# Designing a nanobody against 8-oxo-dGTP diphosphatase

The target is 8-oxo-dGTP diphosphatase from Bacillales: MTAVINKNGYEFLECIPLNEHEVKNYEPLAGSYAVVRFGAKYLICFNTWRKQWELPAGGRDDEETAKECAIRELFEETAQVVHDMDFKGLLKVRKPDGAIKFNPIYFADLEYIVPFKENNETDKICSGI

The starting nanobody, numbered sequentially rather than by an antibody scheme: QVQLQESGGGLVQAGGSLRLSCAASGTTLSRDFAGWYRQAPGKEREFVATIFRGGNTNYADSVKGRFTISRDNAKNTVYLQMNSLKPEDTAVYYCAVLARERGGEAYWGQGTQVTVSS

Modelled complex:
């Protein structure tokens, strides 16, 4: 897989499929991504600070697990309430300073999206298979 | 077992006020994320308000300035104070909680009816 560098100098090296119990073997473990699909579409949200469309994601709070983090970040950024999410693996990323980090990726498939904004400002759809 | 019980709904005249309560058992709300959602007949359930662990809140644009979410940790209860009610606020109101003790699983209450007459 060819590495991808975003505009902030982060280099996405690979997605590592593994079992959730193996996650403890990877350090540093950074924030979780929440990937939500409904139909043929994926939920993304607009980050008003960075002025770009992003997957719901963020760092863990307190003694939060990586799964709890994904569920919470999804809730905070999109108002979506999910019962559980499926672990899909780790995203290996090189930061601009050269350091490596690993982002857990969680997935949920929803039948519908709860409206969050009356004018549809936050939840946009990107097809990806 | 996490259980949520909403109360405080009812019939009220436009411009009036109601306070909804969501009493929780089987989880500690001070460590959870909680929110209120509503569903009018024939419509999809929609977001109303959330309160986070640290006390920060977020509101749907349609209720900002009129509704206030709060939490009483001693009573393990989340409230929704609804002021300046409009006929458009008529709906079944649901409490939702992400229960930290259950890996962040989501739980819903049974709902309480709010009817605002013109």

All structures and binding effects described here are computed, and none has been measured.

## Round 1: F33→W/R53→Q/R100→N

The starting binder, the first reference, has no reliably modelled position on the target. How does F33→W/R53→Q/R100→N, one replacement per CDR, change predicted affinity?

It probably lowers it. Enlarging an aromatic ring and removing two positive charges leaves the placement uncertain, so no contacts explain the decline.

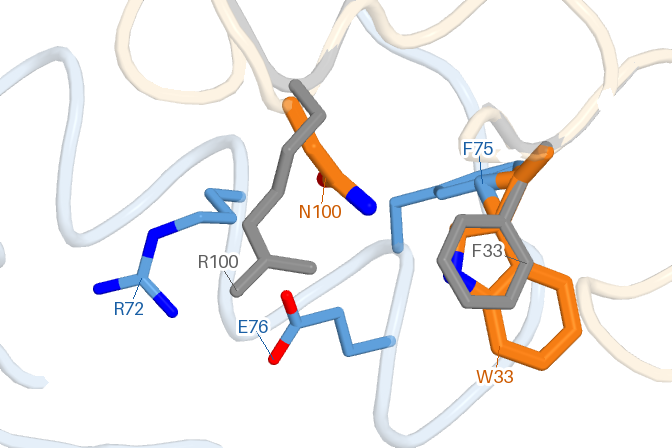
F33→W/R100→N, the old binder overlaid on the new pose, with old side chains gray, new ones orange and target R72, F75 and E76 blue. These views use one predicted model apiece and draw its polar contacts as dashes; some don't hold up in repeat predictions, and the text doesn't count them.

## Round 2: G103→V

Binder G103, in CDR3, has no dependable contacts. What impact does G103→V have on modelled binding strength?

Predicted strength decreases. Valine restricts a loop more than glycine does, but with neither version convincingly placed, the cause is unclear.

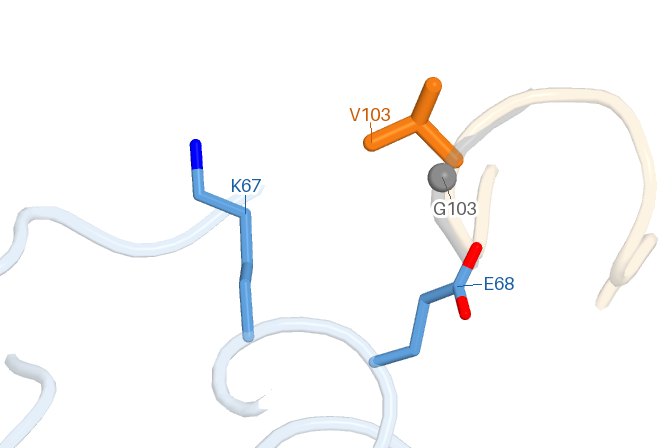
G103→V with target K67 and E68.

## Round 3: F33→S/F52→L/E105→K

These replacements span all three CDRs of the still unplaced binder. Up, down or flat: where does F33→S/F52→L/E105→K send predicted binding?

Far up, and this becomes the reference. Binder S33 rests against target F75, and binder L52 against F75 and E76. Binder K105 meets target H83 and forms a salt bridge with D84. Smaller side chains may make room for F75 while the charge reversal suits D84, though no single replacement can take the credit.

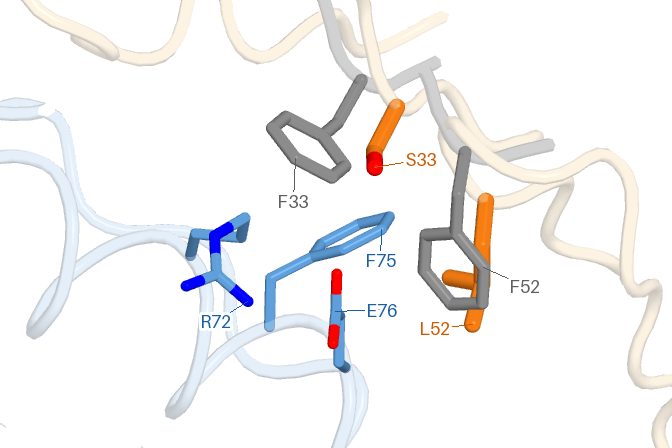
F33→S/F52→L with target R72, F75 and E76.

## Round 4: R100→Y

Binder R100, in CDR3, lies against target E68 and forms a salt bridge with it. How does R100→Y change expected affinity?

The prediction lowers it. Tyrosine touches target E64 instead. Salt bridges from binder R53 and K105 to target E64 and D84 disappear, as does binder A96's contact with target V81. Losing hold of E68 may shift the wider interface.

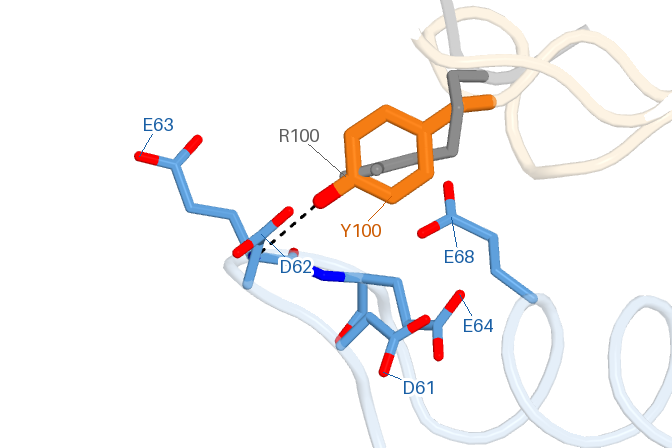
R100→Y with target D61, D62, E63, E64 and E68.

## Round 5: S33→W/G103→R/G104→W

Binder S33 contacts target F75. In CDR3, G103 and G104 graze target E68, and G104 also grazes I71. What does S33→W/G103→R/G104→W do to computed binding strength?

Computed strength falls sharply, and the binder's placement becomes uncertain. Three bulky side chains may crowd this target helix, but their effects cannot be separated.

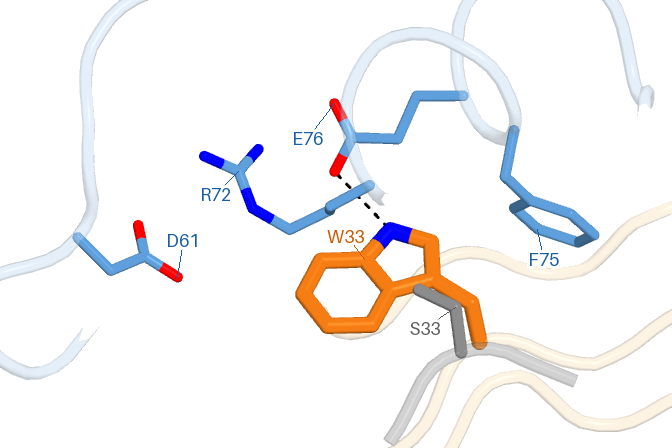
S33→W with target D61, R72, F75 and E76.

## Round 6: Y107→N

Binder Y107, in CDR3, leans on target H83. Is predicted binding up, down or flat with Y107→N?

Down. Asparagine finds no lasting partner. Binder R100 and K105 lose their salt bridges, and binder A96 leaves target V81. The aromatic ring probably helps seat the whole loop in a way a short amide cannot.

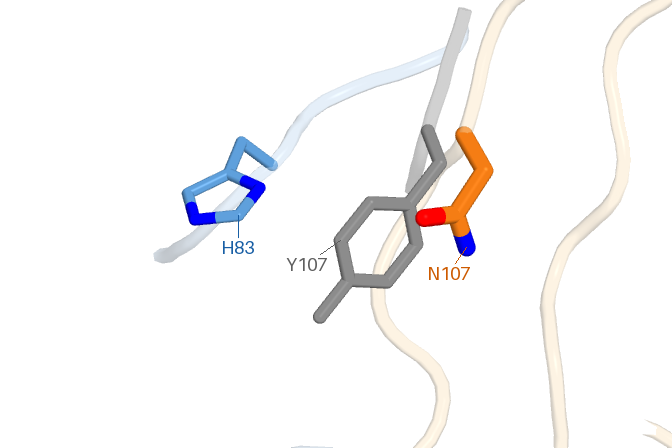
Y107→N with target H83.

## Round 7: L52→F/N58→I/R102→E

In CDR2, binder L52 contacts target F75 and E76, while binder N58 brushes target E118 and N119. CDR3's R102 has no regular partner. How does L52→F/N58→I/R102→E change modelled affinity?

It probably lowers it greatly, and no trustworthy pose remains. Restoring phenylalanine may crowd target F75, although either accompanying replacement could be responsible.

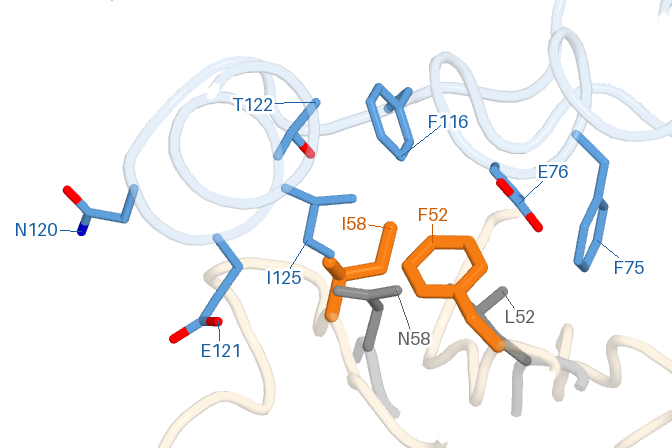
L52→F/N58→I with target F75, E76, F116 and N120 among the residues drawn.

## Round 8: G35→P

Binder G35, in CDR1, only just reaches target F75. What is the expected impact of G35→P on binding strength?

Expected strength decreases. Proline presses against F75, and target P115 gains a contact with binder E46 and a backbone hydrogen bond with binder F47. However, binder E44, A96 and L98 lose target Y112, V81 and I71, respectively. Proline's rigid ring may distort the binding face.

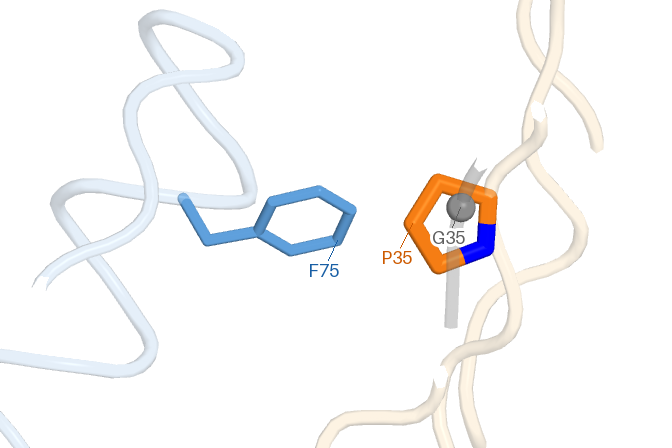
G35→P with target F75.

## Round 9: N58→R/A96→W/G103→V

In CDR3, binder A96 sits against target V81 and binder G103 skims target E68. CDR2's N58 lightly touches target E118 and N119. Up, down or flat: what is predicted for binding with N58→R/A96→W/G103→V?

Far down, with no dependable placement. Tryptophan may not fit where alanine meets V81, but this round does not isolate it.

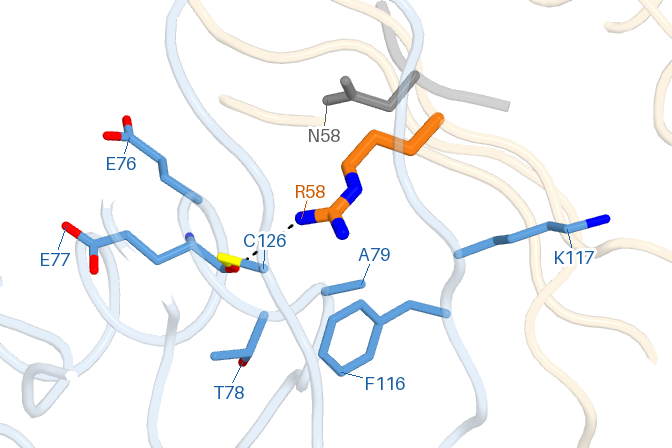
N58→R with target E76 to A79, F116, K117 and C126.

## Round 10: A106→Q

The backbone of binder A106, in CDR3, hydrogen bonds to target H83. How does A106→Q change affinity?

Predicted affinity drops steeply, and the pose becomes unreliable. A longer side chain may stop this stretch of backbone from lying close to the target.

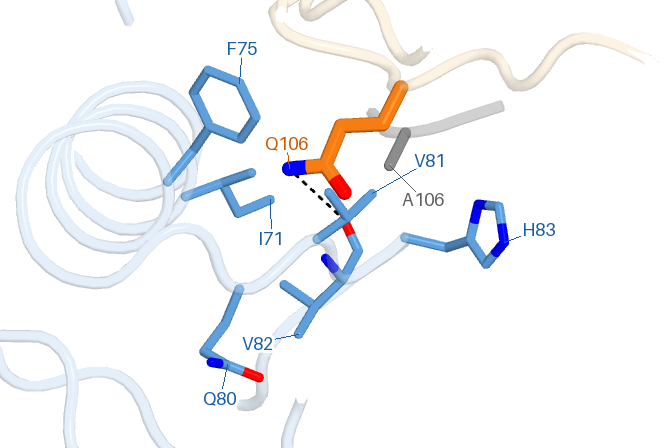
A106→Q with target I71, F75 and Q80 to H83.

## Round 11: T50→V

Binder T50, in CDR2, rests on target F75. What effect does T50→V, exchanging a hydroxyl for a methyl, have on binding strength?

Modelled strength decreases. Valine keeps the F75 contact and binder E46 gains target P115, but binder L52 leaves F75, binder A96 leaves target V81, and binder K105 loses its salt bridge. Since the shapes are similar, threonine's polarity may help position its neighbours.

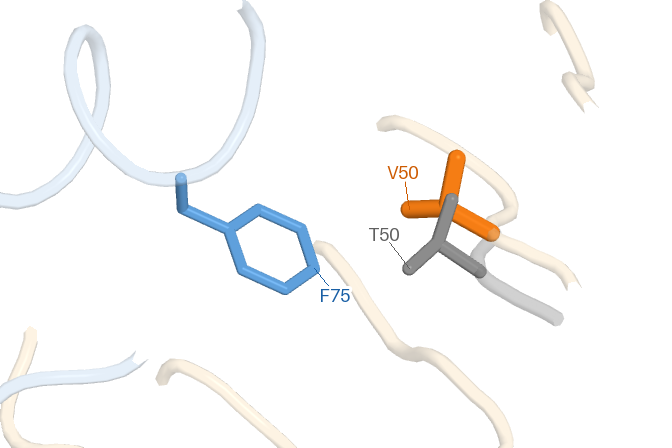
T50→V with target F75.

## Round 12: A106→L

Binder A106 holds target H83 through its backbone. Does the hydrophobic replacement A106→L leave predicted binding up, down or flat?

Far down, and the binder cannot be placed with confidence. Polar glutamine and nonpolar leucine fare alike, suggesting that size matters more than polarity here.

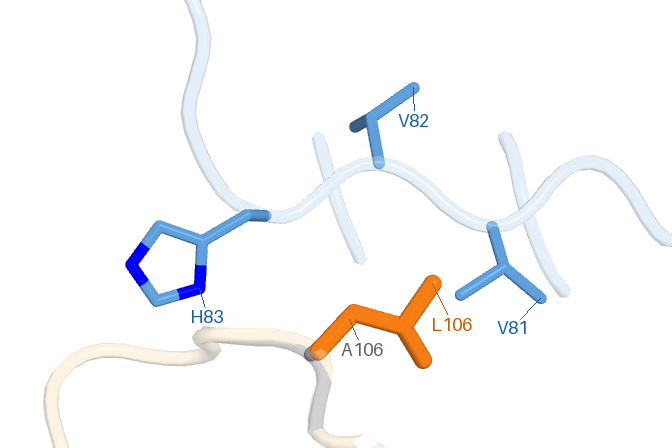
A106→L, overlaid on the earlier design's pose, with target V81, V82 and H83.

## Round 13: N56→A/R100→H/A106→I

CDR2's N56 grazes target N120, binder R100 pairs with target E68, and binder A106 bonds to target H83. How does N56→A/R100→H/A106→I change computed affinity?

It probably lowers it. Binder A56 has no stable contact, binder H100 meets target D61, and binder I106 trades the backbone bond for packing against target I71, F75 and V81.

Binder Y37 moves from target V114 to F75, which binder T50 and L52 abandon. New hydrogen bonds link binder S33 to target E76 and binder R45's backbone to target Y112. Bulk at binder position 106 seems to fit only in a rearranged interface, though all three replacements may contribute.

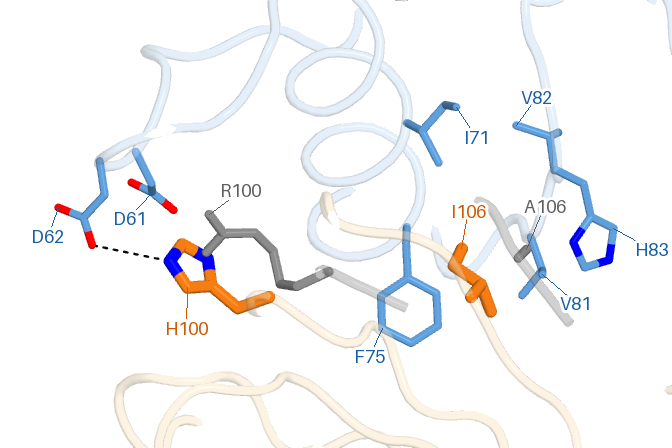
R100→H/A106→I with target D61, D62, I71, F75 and V81 to H83.

## Round 14: G35→F/T50→P/A106→E

Binder G35 brushes target F75, binder T50 lies against it, and binder A106 bonds to target H83. What is the impact of G35→F/T50→P/A106→E on binding strength?

Predicted strength decreases greatly, leaving no credible pose. Added bulk, a proline within a strand and an acid near target D84 are all plausible causes.

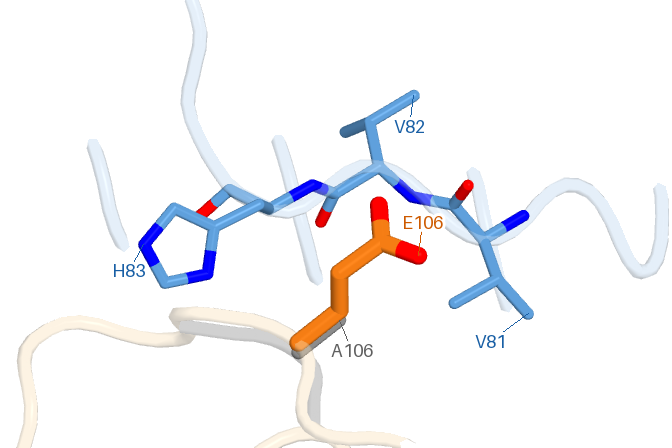
A106→E, overlaid on the earlier design's pose, with target V81, V82 and H83.

## Round 15: N56→S

Binder N56, in CDR2, makes only glancing contact with target N120. Up, down or flat: how does N56→S affect predicted binding?

Up, and S56 joins the reference. The smaller serine has no persistent contact with the target, so the contacts do not explain the gain.

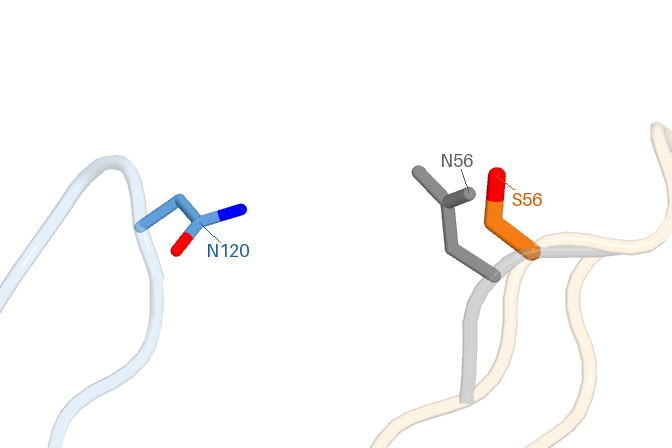
N56→S with target N120.

## Round 16: A106→G

Binder A106 carries a methyl side chain and hydrogen bonds through its backbone to target H83. How does A106→G change modelled affinity?

It probably raises it, and G106 enters the reference. Glycine keeps the H83 bond and adds a backbone-to-backbone hydrogen bond with target V82. Removing the methyl likely lets the chains approach more closely or adopt a better bonding geometry.

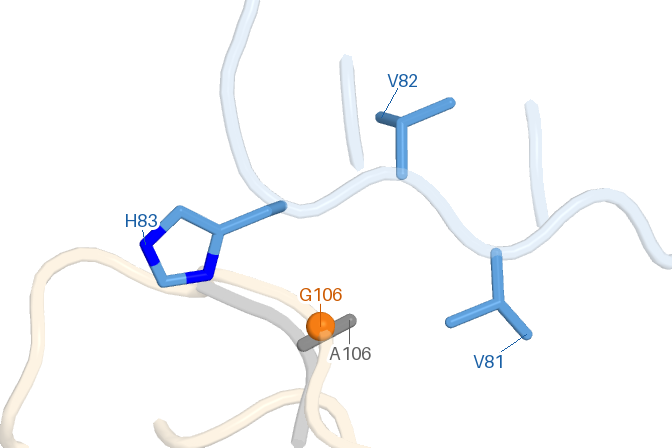
A106→G with target V81, V82 and H83.

## Round 17: G106→T

Binder G106 now hydrogen bonds to target V82 and H83. What does G106→T do to binding strength?

Expected strength falls sharply. Threonine touches target V81 and hydrogen bonds to V82's backbone, but glycine's backbone bonds are gone. Binder K105 and Y107 leave target H83, and the salt bridge to target D84 breaks, although binder E44 gains target Y112. The branched side chain seems to wedge the loop away.

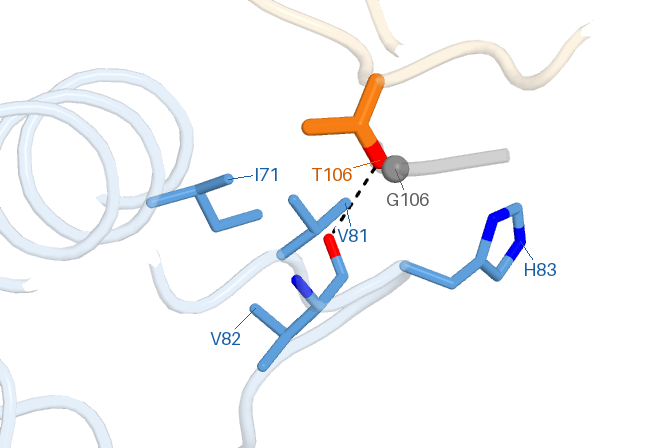
G106→T with target I71, V81, V82 and H83.

## Round 18: R100→H

Binder R100 lies along target E68 in a salt bridge. Is predicted binding up, down or flat with R100→H alone?

About flat, and the reference keeps arginine. Histidine contacts target E63 and E68 and hydrogen bonds to E68. That bond may substitute for the salt bridge, whereas tyrosine in round 4 loses E68 altogether.

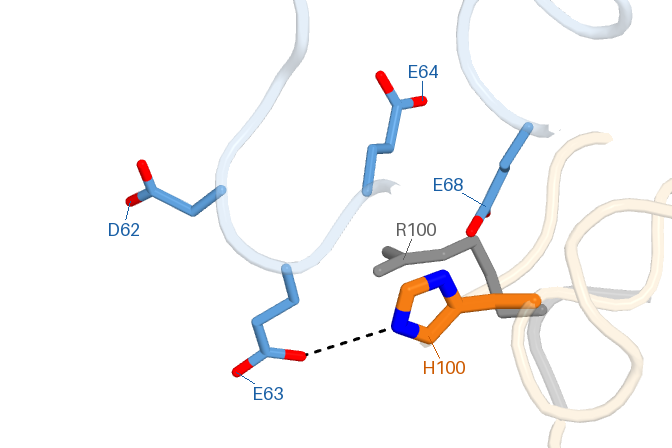
R100→H with target D62, E63, E64 and E68.

## What the predictions favor

The best design carries F33→S/F52→L/N56→S/E105→K/A106→G. It has a confidently modelled interface and is predicted to bind far better than the start.

Its sequence: QVQLQESGGGLVQAGGSLRLSCAASGTTLSRDSAGWYRQAPGKEREFVATILRGGSTNYADSVKGRFTISRDNAKNTVYLQMNSLKPEDTAVYYCAVLARERGGKGYWGQGTQVTVSS

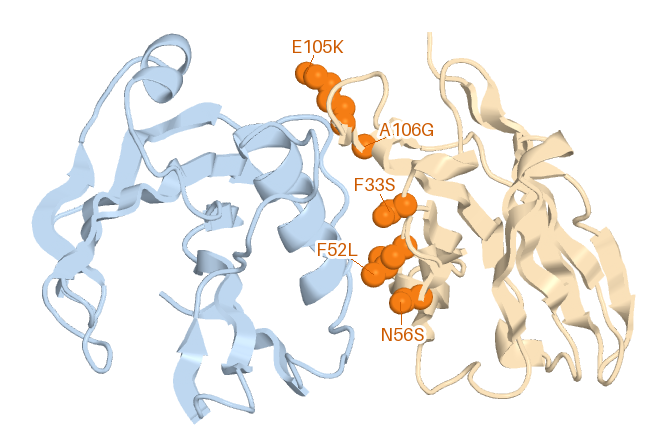
The final complex, with the target pale blue, the binder pale orange and side chains that differ from the start as orange spheres.

Around target F75, the predictions favor small to medium side chains: binder S33, T50, L52 and L98, with glycine kept at 35. Binder A96 and framework residues Y37 and W108 cover target V81, while framework E46 and F47 extend the interface to target P115 and K117.

Along target V82 to D84, they favor a positive charge at binder 105, glycine at 106 for backbone hydrogen bonds, and an aromatic ring at 107. Binder position 100 does best with a polar partner for target E68, either arginine or histidine. Serine is preferred to asparagine at binder 56, for reasons that remain unclear.

The clearest thing to avoid is bulk at binder 106, where every variant with a side chain larger than alanine fares worse. The predictions also disfavor proline at 35, valine at 50, tyrosine at 100 and asparagine at 107. Large aromatics at 33, 52 and 96 are suspect, though they are tested only alongside other replacements.